An antibody Fv against a ubiquitin Mut7-C domain-containing protein

An arginine sits in a loop of the target, with a tyrosine as its next neighbour and several aspartates nearby, so that positive charge, negative charge and an aromatic ring meet in one short stretch. The target is a ubiquitin Mut7-C domain-containing protein from Sporomusaceae, possibly a single domain of it, and the binder is an antibody Fv. All structures and effects on binding described here are computed estimates that no experiment has tested.

Target sequence: MVIEVRLFAELKKYAPSSTSGVLAVDVSESILVKELLEELEILESEVGSIKVNGHACDVRYALDDGDRIDLLPTKNN

Starting Fv: VH: QVQLQQSAAELARPGASVKMSCKASGYFDDDALIHWIKQRPGQGLEWIGYIEPEDGQMEYNQKFRDKTTLTADKSSSTAYMQLSSLTSEDSAVYYCARFDFFVTAFDYWGQGTLVTVSA VL: QAVVTQESALTTSPGETVTLTCRSSTGAVTTKHAANWVQEKPDHLFTGLIGGTSDRFPGVPARFSGSLIGDKAALTITGAQTEDEAIYFCALRNRYTHVFGGGTKLTVL

Predicted starting complex, target first:
């Protein structure tokens, strides 16, 4: 299945070959957001908010084929 | 810590509308979700829907879609639920609850707003 | 729409271990359902206990644990106490929507 990942602000460092910060990630089966972050080697602590198809979600949310996930960085602590 | 303070009990006639509030203190910024839950006497809980106060994103249980309107005012950390076209079946206690993203759960609940619909 | 089923009532004694279950009409409960458990005490006092299947909320006693057992979500109270007498609801998530179970009344003699 294919997930569209949109990385915002400093999280774009995890997609250096993409100027827009948008990735298409192909996974073999249903995956949690947490597992997607691990696949992309994104530190969970650097993610401040998660939206799936515009809905606020958490790292335990199960992704489906064609989902769009927006990852925004943590705000300044 | 987090506290959810709900508005006072409502007494209404059939066909009227009521609007109740849920004010958060302690933590209400960013992507926090406020969920609404109905409990009729002697019955379990029914999930109504949620709103994200920051951007207004919302979702409804389809059973309540035509009955309820969810709104929020992020500047006051307050979420609102309006019930329309009241009937006796709307007599219940209505709760707001925060959904916590770290434990993926309804962690803090308001004290409930009793709505009584009578002629 | 899914129906979430819990035992209507269970009785235990102080010090005993009791397990409450949460079943879905649509199939096996998995981590995707992000099962959560909520305690209701008298005068509509609701307290969150467990979320994401097994994650205990800060301040919740360690005797409460969440898990998957077979096709069901489970709440286990290890060493039940008299103050644990309450109604316990589970909720299962499907995408953006939630369904609560009917609740289990736990009596602690």
């Amino acid at each position: 299945m294919v997930i569209e990942v949109r990385l915002f602000a400093e999280l774009k460092k995890y997609a250096p070959s993409s100027t827009s910060g948008v990735l298409a990630v192909d996974v073999s089966e249903s995956i949690l957001v947490k597992e997607l972050l691990e696949e992309l080697e994104i530190l969970e602590s650097e993610v401040g908010s998660i939206k799936v198809n515009g809905h606020a979600c958490d790292v335990r949310y199960a992704l489906d084929d064609g989902d769009r996930i927006d990852l925004l960085p943590t705000k300044n602590n | 810590q987090v506290q959810l303070q709900q508005s006072a009990a409502e007494l209404a006639r059939p066909g009227a509308s009521v609007k109740m509030s849920c004010k958060a203190s302690g933590y209400f910024d960013d992507d926090a979700l406020i969920h609404w839950i109905k409990q009729r006497p002697g019955q379990g809980l029914e999930w109504i829907g949620y709103i994200e106060p920051e951007d207004g994103q919302m979702e409804y249980n389809q059973k309540f879609r035509d009955k309820t309107t969810l709104t929020a005012d992020k500047s006051s950390s307050t979420a609102y639920m309006q019930l329309s076209s009241l009937t006796s079946e709307d007599s219940a206690v209505y709760y707001c609850a925060r959904f916590d993203f770290f434990v993926t759960a309804f962690d803090y609940w308001g004290q409930g707003t009793l709505v009584t619909v009578s002629a | 729409q899914a129906v979430v089923t819990q035992e209507s009532a269970l009785t235990t004694s102080p010090g005993e271990t009791v397990t409450l279950t949460c079943r879905s009409s649509t199939g096996a409960v998995t981590t995707k359902h992000a099962a959560n458990w909520v305690q209701e005490k008298p005068d509509h006092l609701f307290t969150g206990l467990i979320g994401g299947t097994s994650d205990r909320f800060p301040g919740v006693p360690a005797r409460f644990s969440g898990s998957l057992i077979g096709d069901k979500a489970a709440l286990t109270i290890t060493g039940a106490q008299t103050e644990d007498e309450a109604i316990y609801f589970c909720a299962l998530r499907n995408r953006y929507t939630h369904v609560f179970g009917g609740g289990t009344k736990l009596t602690v003699l």

Numbering is sequential along each chain rather than by an antibody scheme. Binder residues are labelled VH or VL, and residues without a label belong to the target.

The arginine is Arg60, flanked by Asp58 and Tyr61. In the starting model, CDR-H2 meets Lys51 and His55, CDR-H3 lies along Ala56 to Arg60, and CDR-L2 pairs with Arg60. CDR-L3 reaches Val52, His55, Asp58, Tyr61, Asp64 and Asp67, while CDR-L1 touches Ser30 and Ala62. Each mutant is built on the running best, initially the starting Fv, and compared with it.

1. VH Thr104 to Ser and VL Asp55 to Glu. The threonine, in CDR-H3, hydrogen-bonds to Asp58 and Arg60 and rests against Asp58; the aspartate, in CDR-L2, forms a salt bridge with Arg60. The mutant ranks about level with the starting Fv, which stays the running best. Both new residues keep these interactions and also lean on Arg60, with small contact changes elsewhere in CDR-H3. The hydroxyl and the negative charge survive, which probably explains why so little changes.

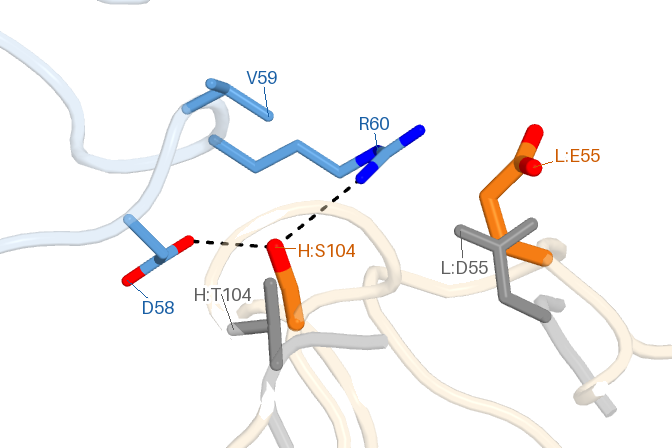
VH Thr104 to Ser and VL Asp55 to Glu beside Asp58, Val59 and Arg60, with old side chains gray, new ones orange and target residues blue. These views use one predicted model apiece and draw its polar contacts as dashes; the description keeps to bonds found in a majority of the models.

2. VH Phe102 to Gln and VL Arg95 to Trp. The phenylalanine bonds to Arg60 through its backbone. The arginine, in CDR-L3, hydrogen-bonds to Tyr61, lies against Tyr61 and Asp64, and forms salt bridges with Asp64 and Asp67. The modelled interface deteriorates sharply, and the pair is dropped. No reliable pose emerges. Replacing a cation with a bulky neutral ring beside two aspartates is a plausible cause, although the swaps are not separated.

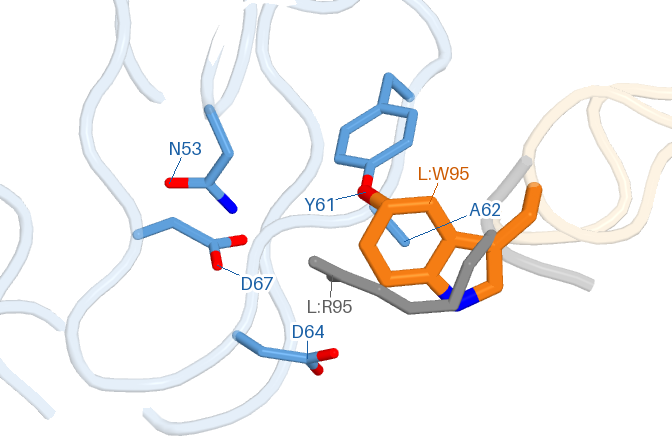
VL Arg95 to Trp, shown with Asn53, Tyr61, Ala62, Asp64 and Asp67.

3. VH Thr104 to Ser and VL Tyr96 to Trp. The threonine bonds to Asp58 and Arg60, while the CDR-L3 tyrosine sits against His55 and Tyr61 and bonds to the backbone of Val52. This mutant ranks higher and becomes the running best. The serine keeps its hydrogen bonds. The tryptophan gives up the backbone bond but spreads across Val52, His55, Cys57 and Tyr61. Elsewhere, VH Glu52 loses its salt bridge with Lys51, and VL Lys32 its hydrogen bond to Ser30. A broader ring may cover this partly nonpolar patch better, though neither swap is tested alone.

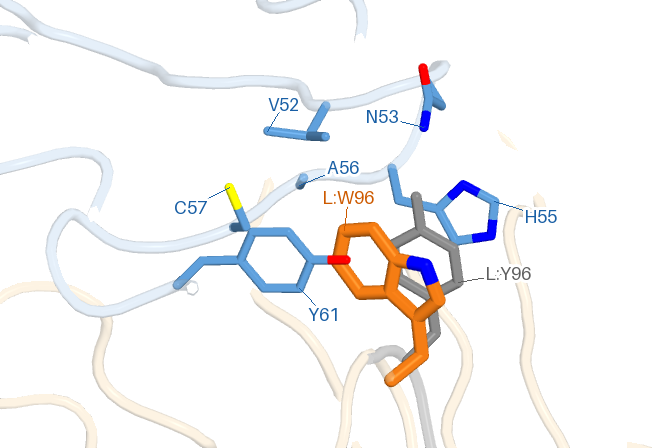
VL Tyr96 to Trp among Val52, Asn53, His55, Ala56, Cys57 and Tyr61.

4. VH Phe101 to Val and VL Asp55 to Ser. The CDR-H3 phenylalanine lies over Ala56, Cys57 and Asp58, and the aspartate pairs with Arg60. The result scores far below the running best and is discarded. The model cannot place it with confidence. Valine offers much less surface than phenylalanine and serine has no charge, so either loss, or both, could be responsible.

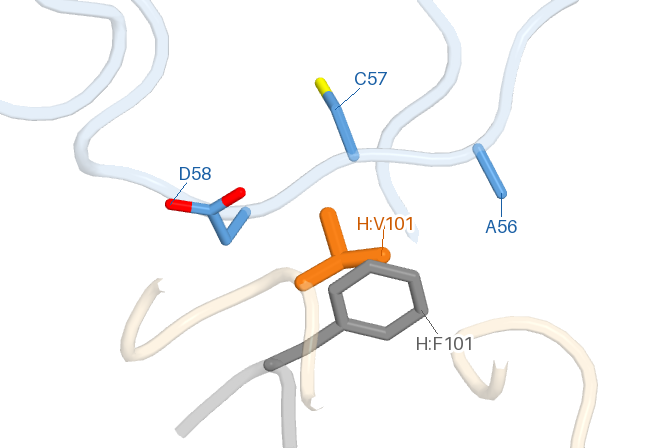
VH Phe101 to Val, laid onto the earlier design's pose, with Ala56, Cys57 and Asp58.

5. VH Ser104 to Ala. The serine hydrogen-bonds to Asp58 and Arg60 and nestles against the latter. With alanine the design ranks lower, so the serine stays. The pose becomes uncertain. Since the swap removes only a hydroxyl, which threonine also carries, that group probably matters as a link between the two oppositely charged target residues.

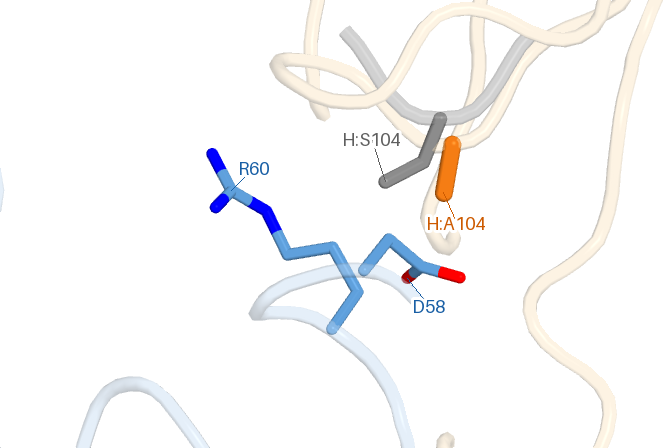
VH Ser104 to Ala next to Asp58 and Arg60.

6. VH Glu52 to Asp and VL Asp55 to Glu. The CDR-H2 glutamate now only grazes Lys51 and Ala56, and the VL aspartate holds its salt bridge with Arg60. The modelled interface improves, and both swaps are carried forward. VH Asp52 just brushes Ala56, while VL Glu55 keeps the salt bridge and also lies against Arg60. The longer side chain may fit the arginine more closely, but the same swap brings no net gain in mutant 1, so the credit remains unassigned.

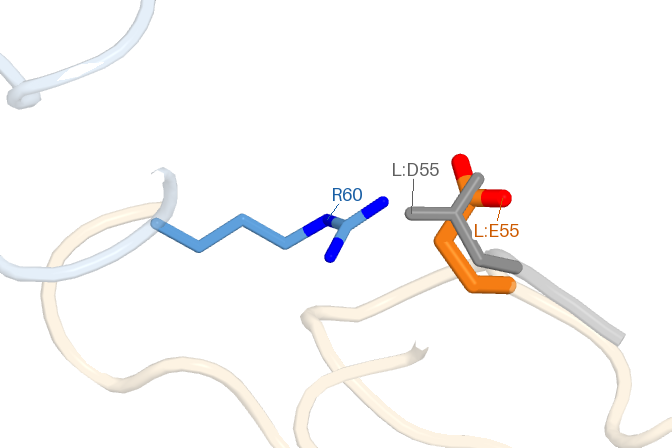
VL Asp55 to Glu facing Arg60.

7. VH Asp31 to Ala and VL Arg95 to Tyr. The CDR-H1 aspartate makes only glancing contact with Gly48 and Ser49, whereas the arginine engages Tyr61, Asp64 and Asp67. The mutant ranks much worse and is set aside. It has no dependable pose. As in mutant 2, an uncharged ring takes the arginine's place beside the aspartates, which seems a likelier cause than trimming a marginal contact.

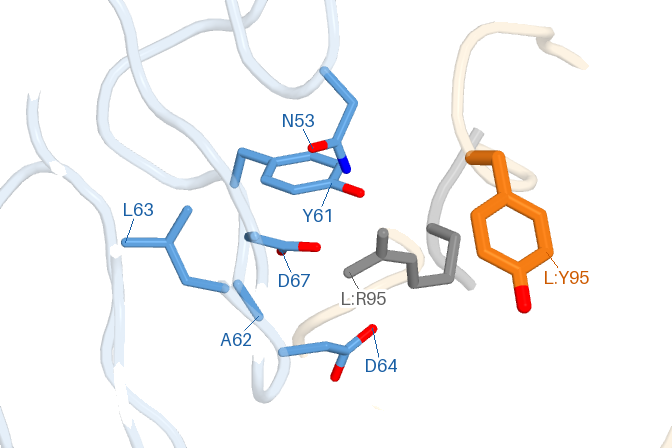
VL Arg95 to Tyr with Asn53, Tyr61, Ala62, Leu63, Asp64 and Asp67.

8. VH Phe101 to Leu and VL Arg93 to Asn. The phenylalanine covers Ala56 to Asp58. The arginine, in CDR-L3, forms a salt bridge with Asp58, bonds to the backbone of Arg60 and rests on Tyr61. The modelled interface deteriorates badly, leaving the running best unchanged. No convincing placement is found. Leucine lacks a flat aromatic face and asparagine lacks arginine's reach and charge, but their shares in the loss are unknown.

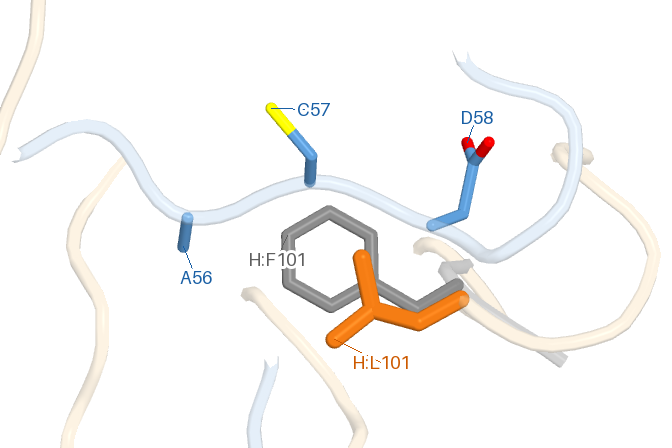
VH Phe101 to Leu beside Ala56, Cys57 and Asp58.

9. VH Ser104 to Ala and VL Gly52 to Ala. The serine links Asp58 and Arg60, and the CDR-L2 glycine is at the very edge of contact with Arg60. Together the swaps rank far lower, and neither is kept. The pose is unresolved. Losing the hydroxyl is already costly in mutant 5, and a methyl group near Arg60 may add crowding.

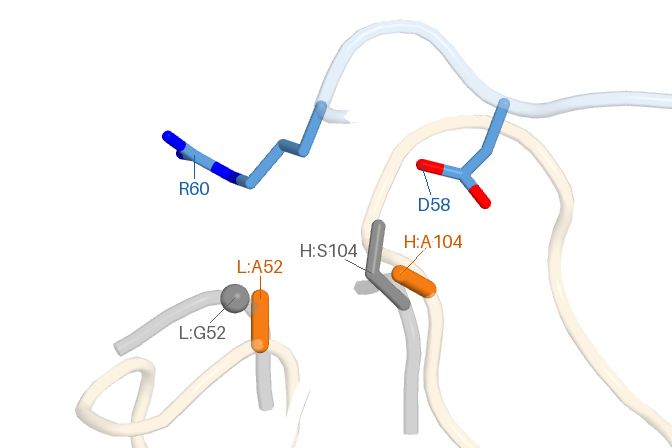
VH Ser104 to Ala and VL Gly52 to Ala around Asp58 and Arg60.

10. VL Trp96 to Gly. The indole ring spans Val52, His55, Cys57 and Tyr61. Glycine scores far below it, and the tryptophan is retained. The model settles on no trustworthy pose. Removing the whole side chain presumably leaves the patch uncovered and may also loosen CDR-L3.

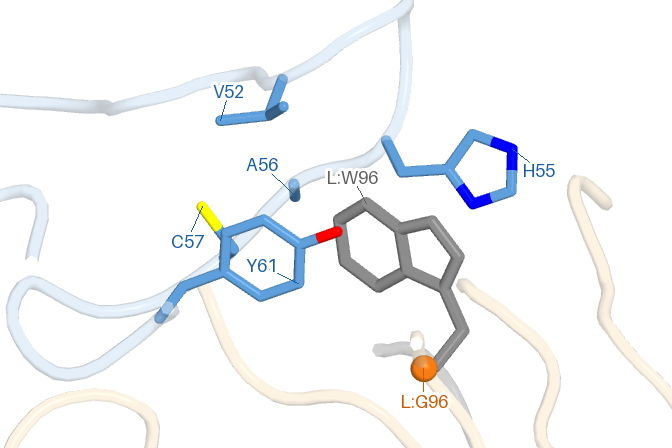
VL Trp96 to Gly, laid onto the earlier design's pose, with Val52, His55, Ala56, Cys57 and Tyr61.

11. VH Phe102 to Lys. The phenylalanine's only contact is its backbone hydrogen bond to Arg60. The lysine mutant ranks better and takes over as the running best. It makes the same backbone bond and nothing new, so the contacts do not explain the gain. An exposed position may simply suit a charged side chain, particularly opposite an acidic target.

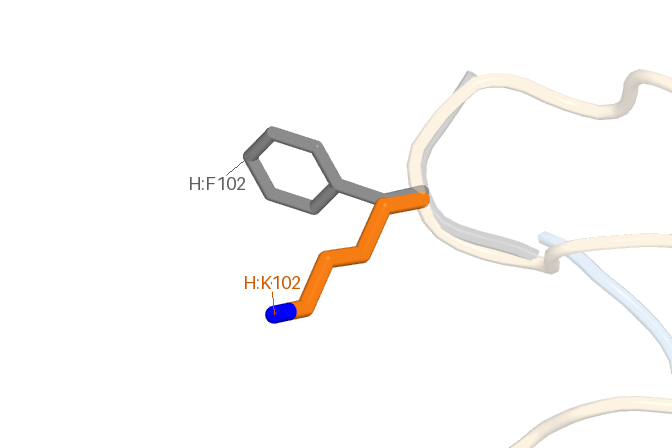
VH Phe102 to Lys, with no target residue close enough to be drawn.

12. VL Lys32 to Ser. This CDR-L1 lysine lies along Ser30 and Ala62. The design ranks much lower, and the swap is rejected. The serine only skims Leu32, Arg60 and Ala62. Although VL Arg95 gains contact with Tyr61, the hold on Arg60 frays: VH Lys102 and VL Arg93 lose their hydrogen bonds to it, and VL Glu55 no longer rests against it. The long lysine may therefore help seat the whole loop.

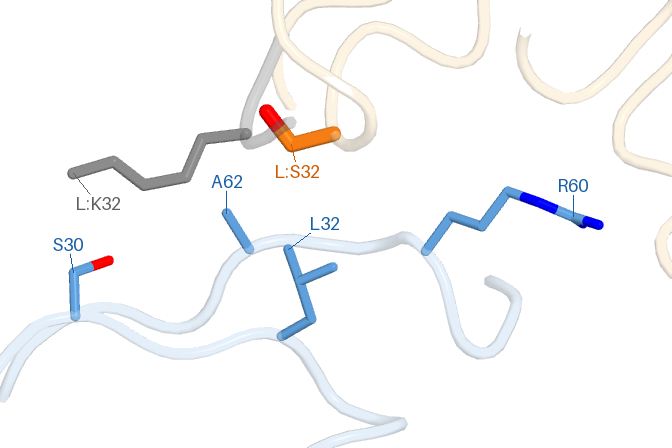
VL Lys32 to Ser near Ser30, Leu32, Arg60 and Ala62.

13. VH Phe99 to Tyr and VL Arg95 to Lys. The CDR-H3 phenylalanine scarcely reaches Asp58, while the arginine bonds to Tyr61 and bridges Asp64 and Asp67. The mutant scores below the running best and is not adopted. In a shifted pose, the tyrosine touches and hydrogen-bonds to Asp58, and the lysine rests on Tyr61 and pairs with Asp64 but not Asp67. VH Asp52 gains a salt bridge with Lys51, but VH Tyr50 loses its bond to His55 and VH Phe101 slips off Ala56 and Cys57. The new contacts apparently do not repay the lost ones.

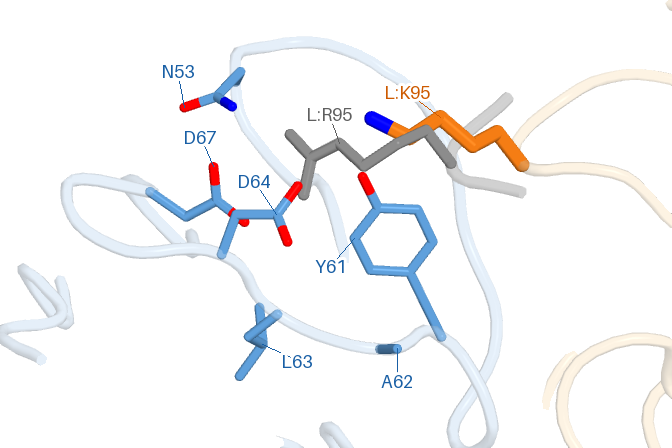
VL Arg95 to Lys with Asn53, Tyr61, Ala62, Leu63, Asp64 and Asp67.

14. VL Arg93 to Ala. The arginine ties together Asp58, the Arg60 backbone and Tyr61. The modelled interface deteriorates severely, so the arginine remains. No credible pose is obtained. A methyl group can supply neither the charge nor the hydrogen bond, and the same deficit in charge and reach could account for mutant 8.

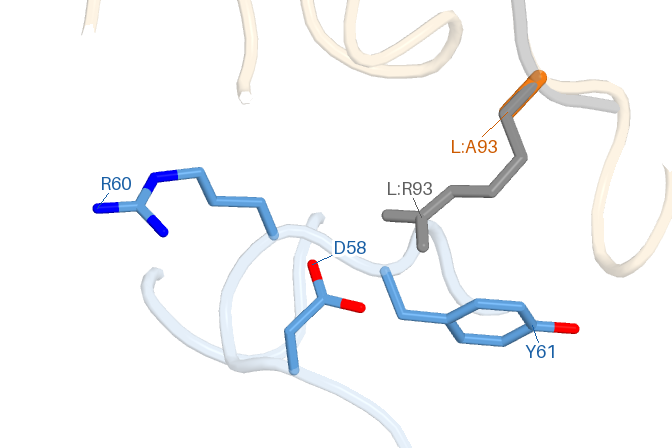
VL Arg93 to Ala, laid onto the earlier design's pose, with Asp58, Arg60 and Tyr61.

15. VL Arg95 to Lys and VL Trp96 to Phe. The arginine engages Tyr61, Asp64 and Asp67, and the tryptophan covers Val52, His55, Cys57 and Tyr61. This pair ranks far worse and is left behind. The lysine keeps only the salt bridge with Asp64, the phenylalanine touches only His55 and Tyr61, and VL Arg93 comes away from Tyr61. Each swap preserves the chemical class but shrinks the footprint, and either could contribute.

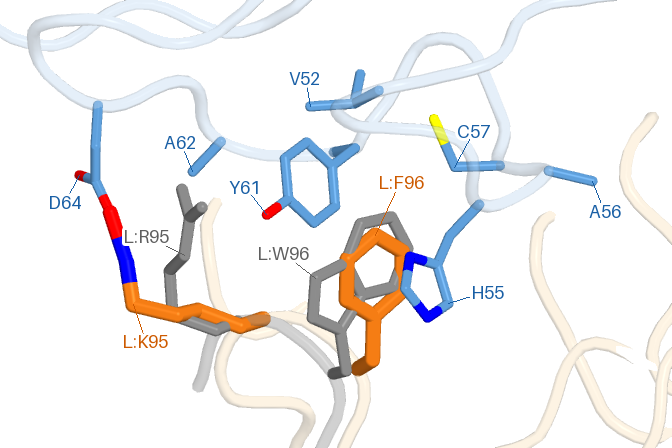
VL Trp96 to Phe and VL Arg95 to Lys with Val52, His55, Ala56, Cys57, Tyr61, Ala62 and Asp64.

16. VL Arg95 to Lys. The arginine again starts out bonded to Tyr61 and paired with Asp64 and Asp67. The single swap scores far below the running best, which stands. The lysine hydrogen-bonds to Tyr61 but forms neither salt bridge, and VL Arg93 loses its contact with Tyr61. Charge alone seems insufficient: arginine's broad guanidinium spans both aspartates, which lysine does in none of these mutants. This swap could explain mutant 15 by itself, and the milder loss in mutant 13 suggests that VH Tyr99 partly compensates.

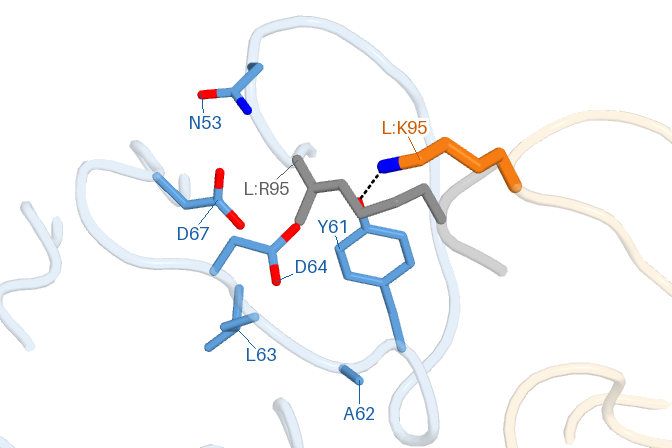
VL Arg95 to Lys alone, shown with Asn53, Tyr61, Ala62, Leu63, Asp64 and Asp67.

The best design overall is mutant 11, which ranks far higher than the starting Fv and has a confidently predicted interface. It carries VH Glu52 to Asp, VH Phe102 to Lys, VH Thr104 to Ser, VL Asp55 to Glu and VL Tyr96 to Trp.

Final Fv: VH: QVQLQQSAAELARPGASVKMSCKASGYFDDDALIHWIKQRPGQGLEWIGYIDPEDGQMEYNQKFRDKTTLTADKSSSTAYMQLSSLTSEDSAVYYCARFDFKVSAFDYWGQGTLVTVSA VL: QAVVTQESALTTSPGETVTLTCRSSTGAVTTKHAANWVQEKPDHLFTGLIGGTSERFPGVPARFSGSLIGDKAALTITGAQTEDEAIYFCALRNRWTHVFGGGTKLTVL

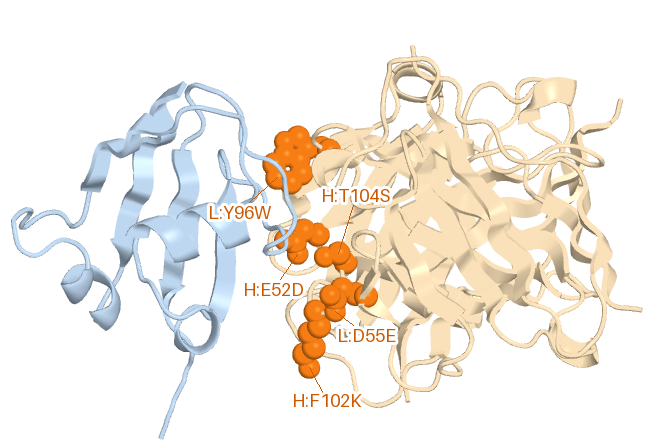
The whole final complex, with the target pale blue, the binder pale orange and side chains that differ from the start as orange spheres.

The predictions favor a binder that grips the loop around Arg60 and Tyr61, largely through CDR-L3. They call for arginine at VL 93 facing Asp58, arginine at VL 95 spanning Asp64 and Asp67, and a broad ring at VL 96, tryptophan in the best design, over Val52, His55, Cys57 and Tyr61. They also favor a small hydroxyl side chain at VH 104 between Asp58 and Arg60, a long lysine at VL 32 along Ser30 and Ala62, and lysine over phenylalanine at VH 102, where the backbone makes the contact. An acid at VL 55 facing Arg60 and phenylalanine at VH 101 over Ala56 to Asp58 look worth keeping, though both are changed only in pairs. The swaps to avoid are those that remove the VH 104 hydroxyl, strip down VL 32 or VL 96, or replace either CDR-L3 arginine, including lysine at VL 95.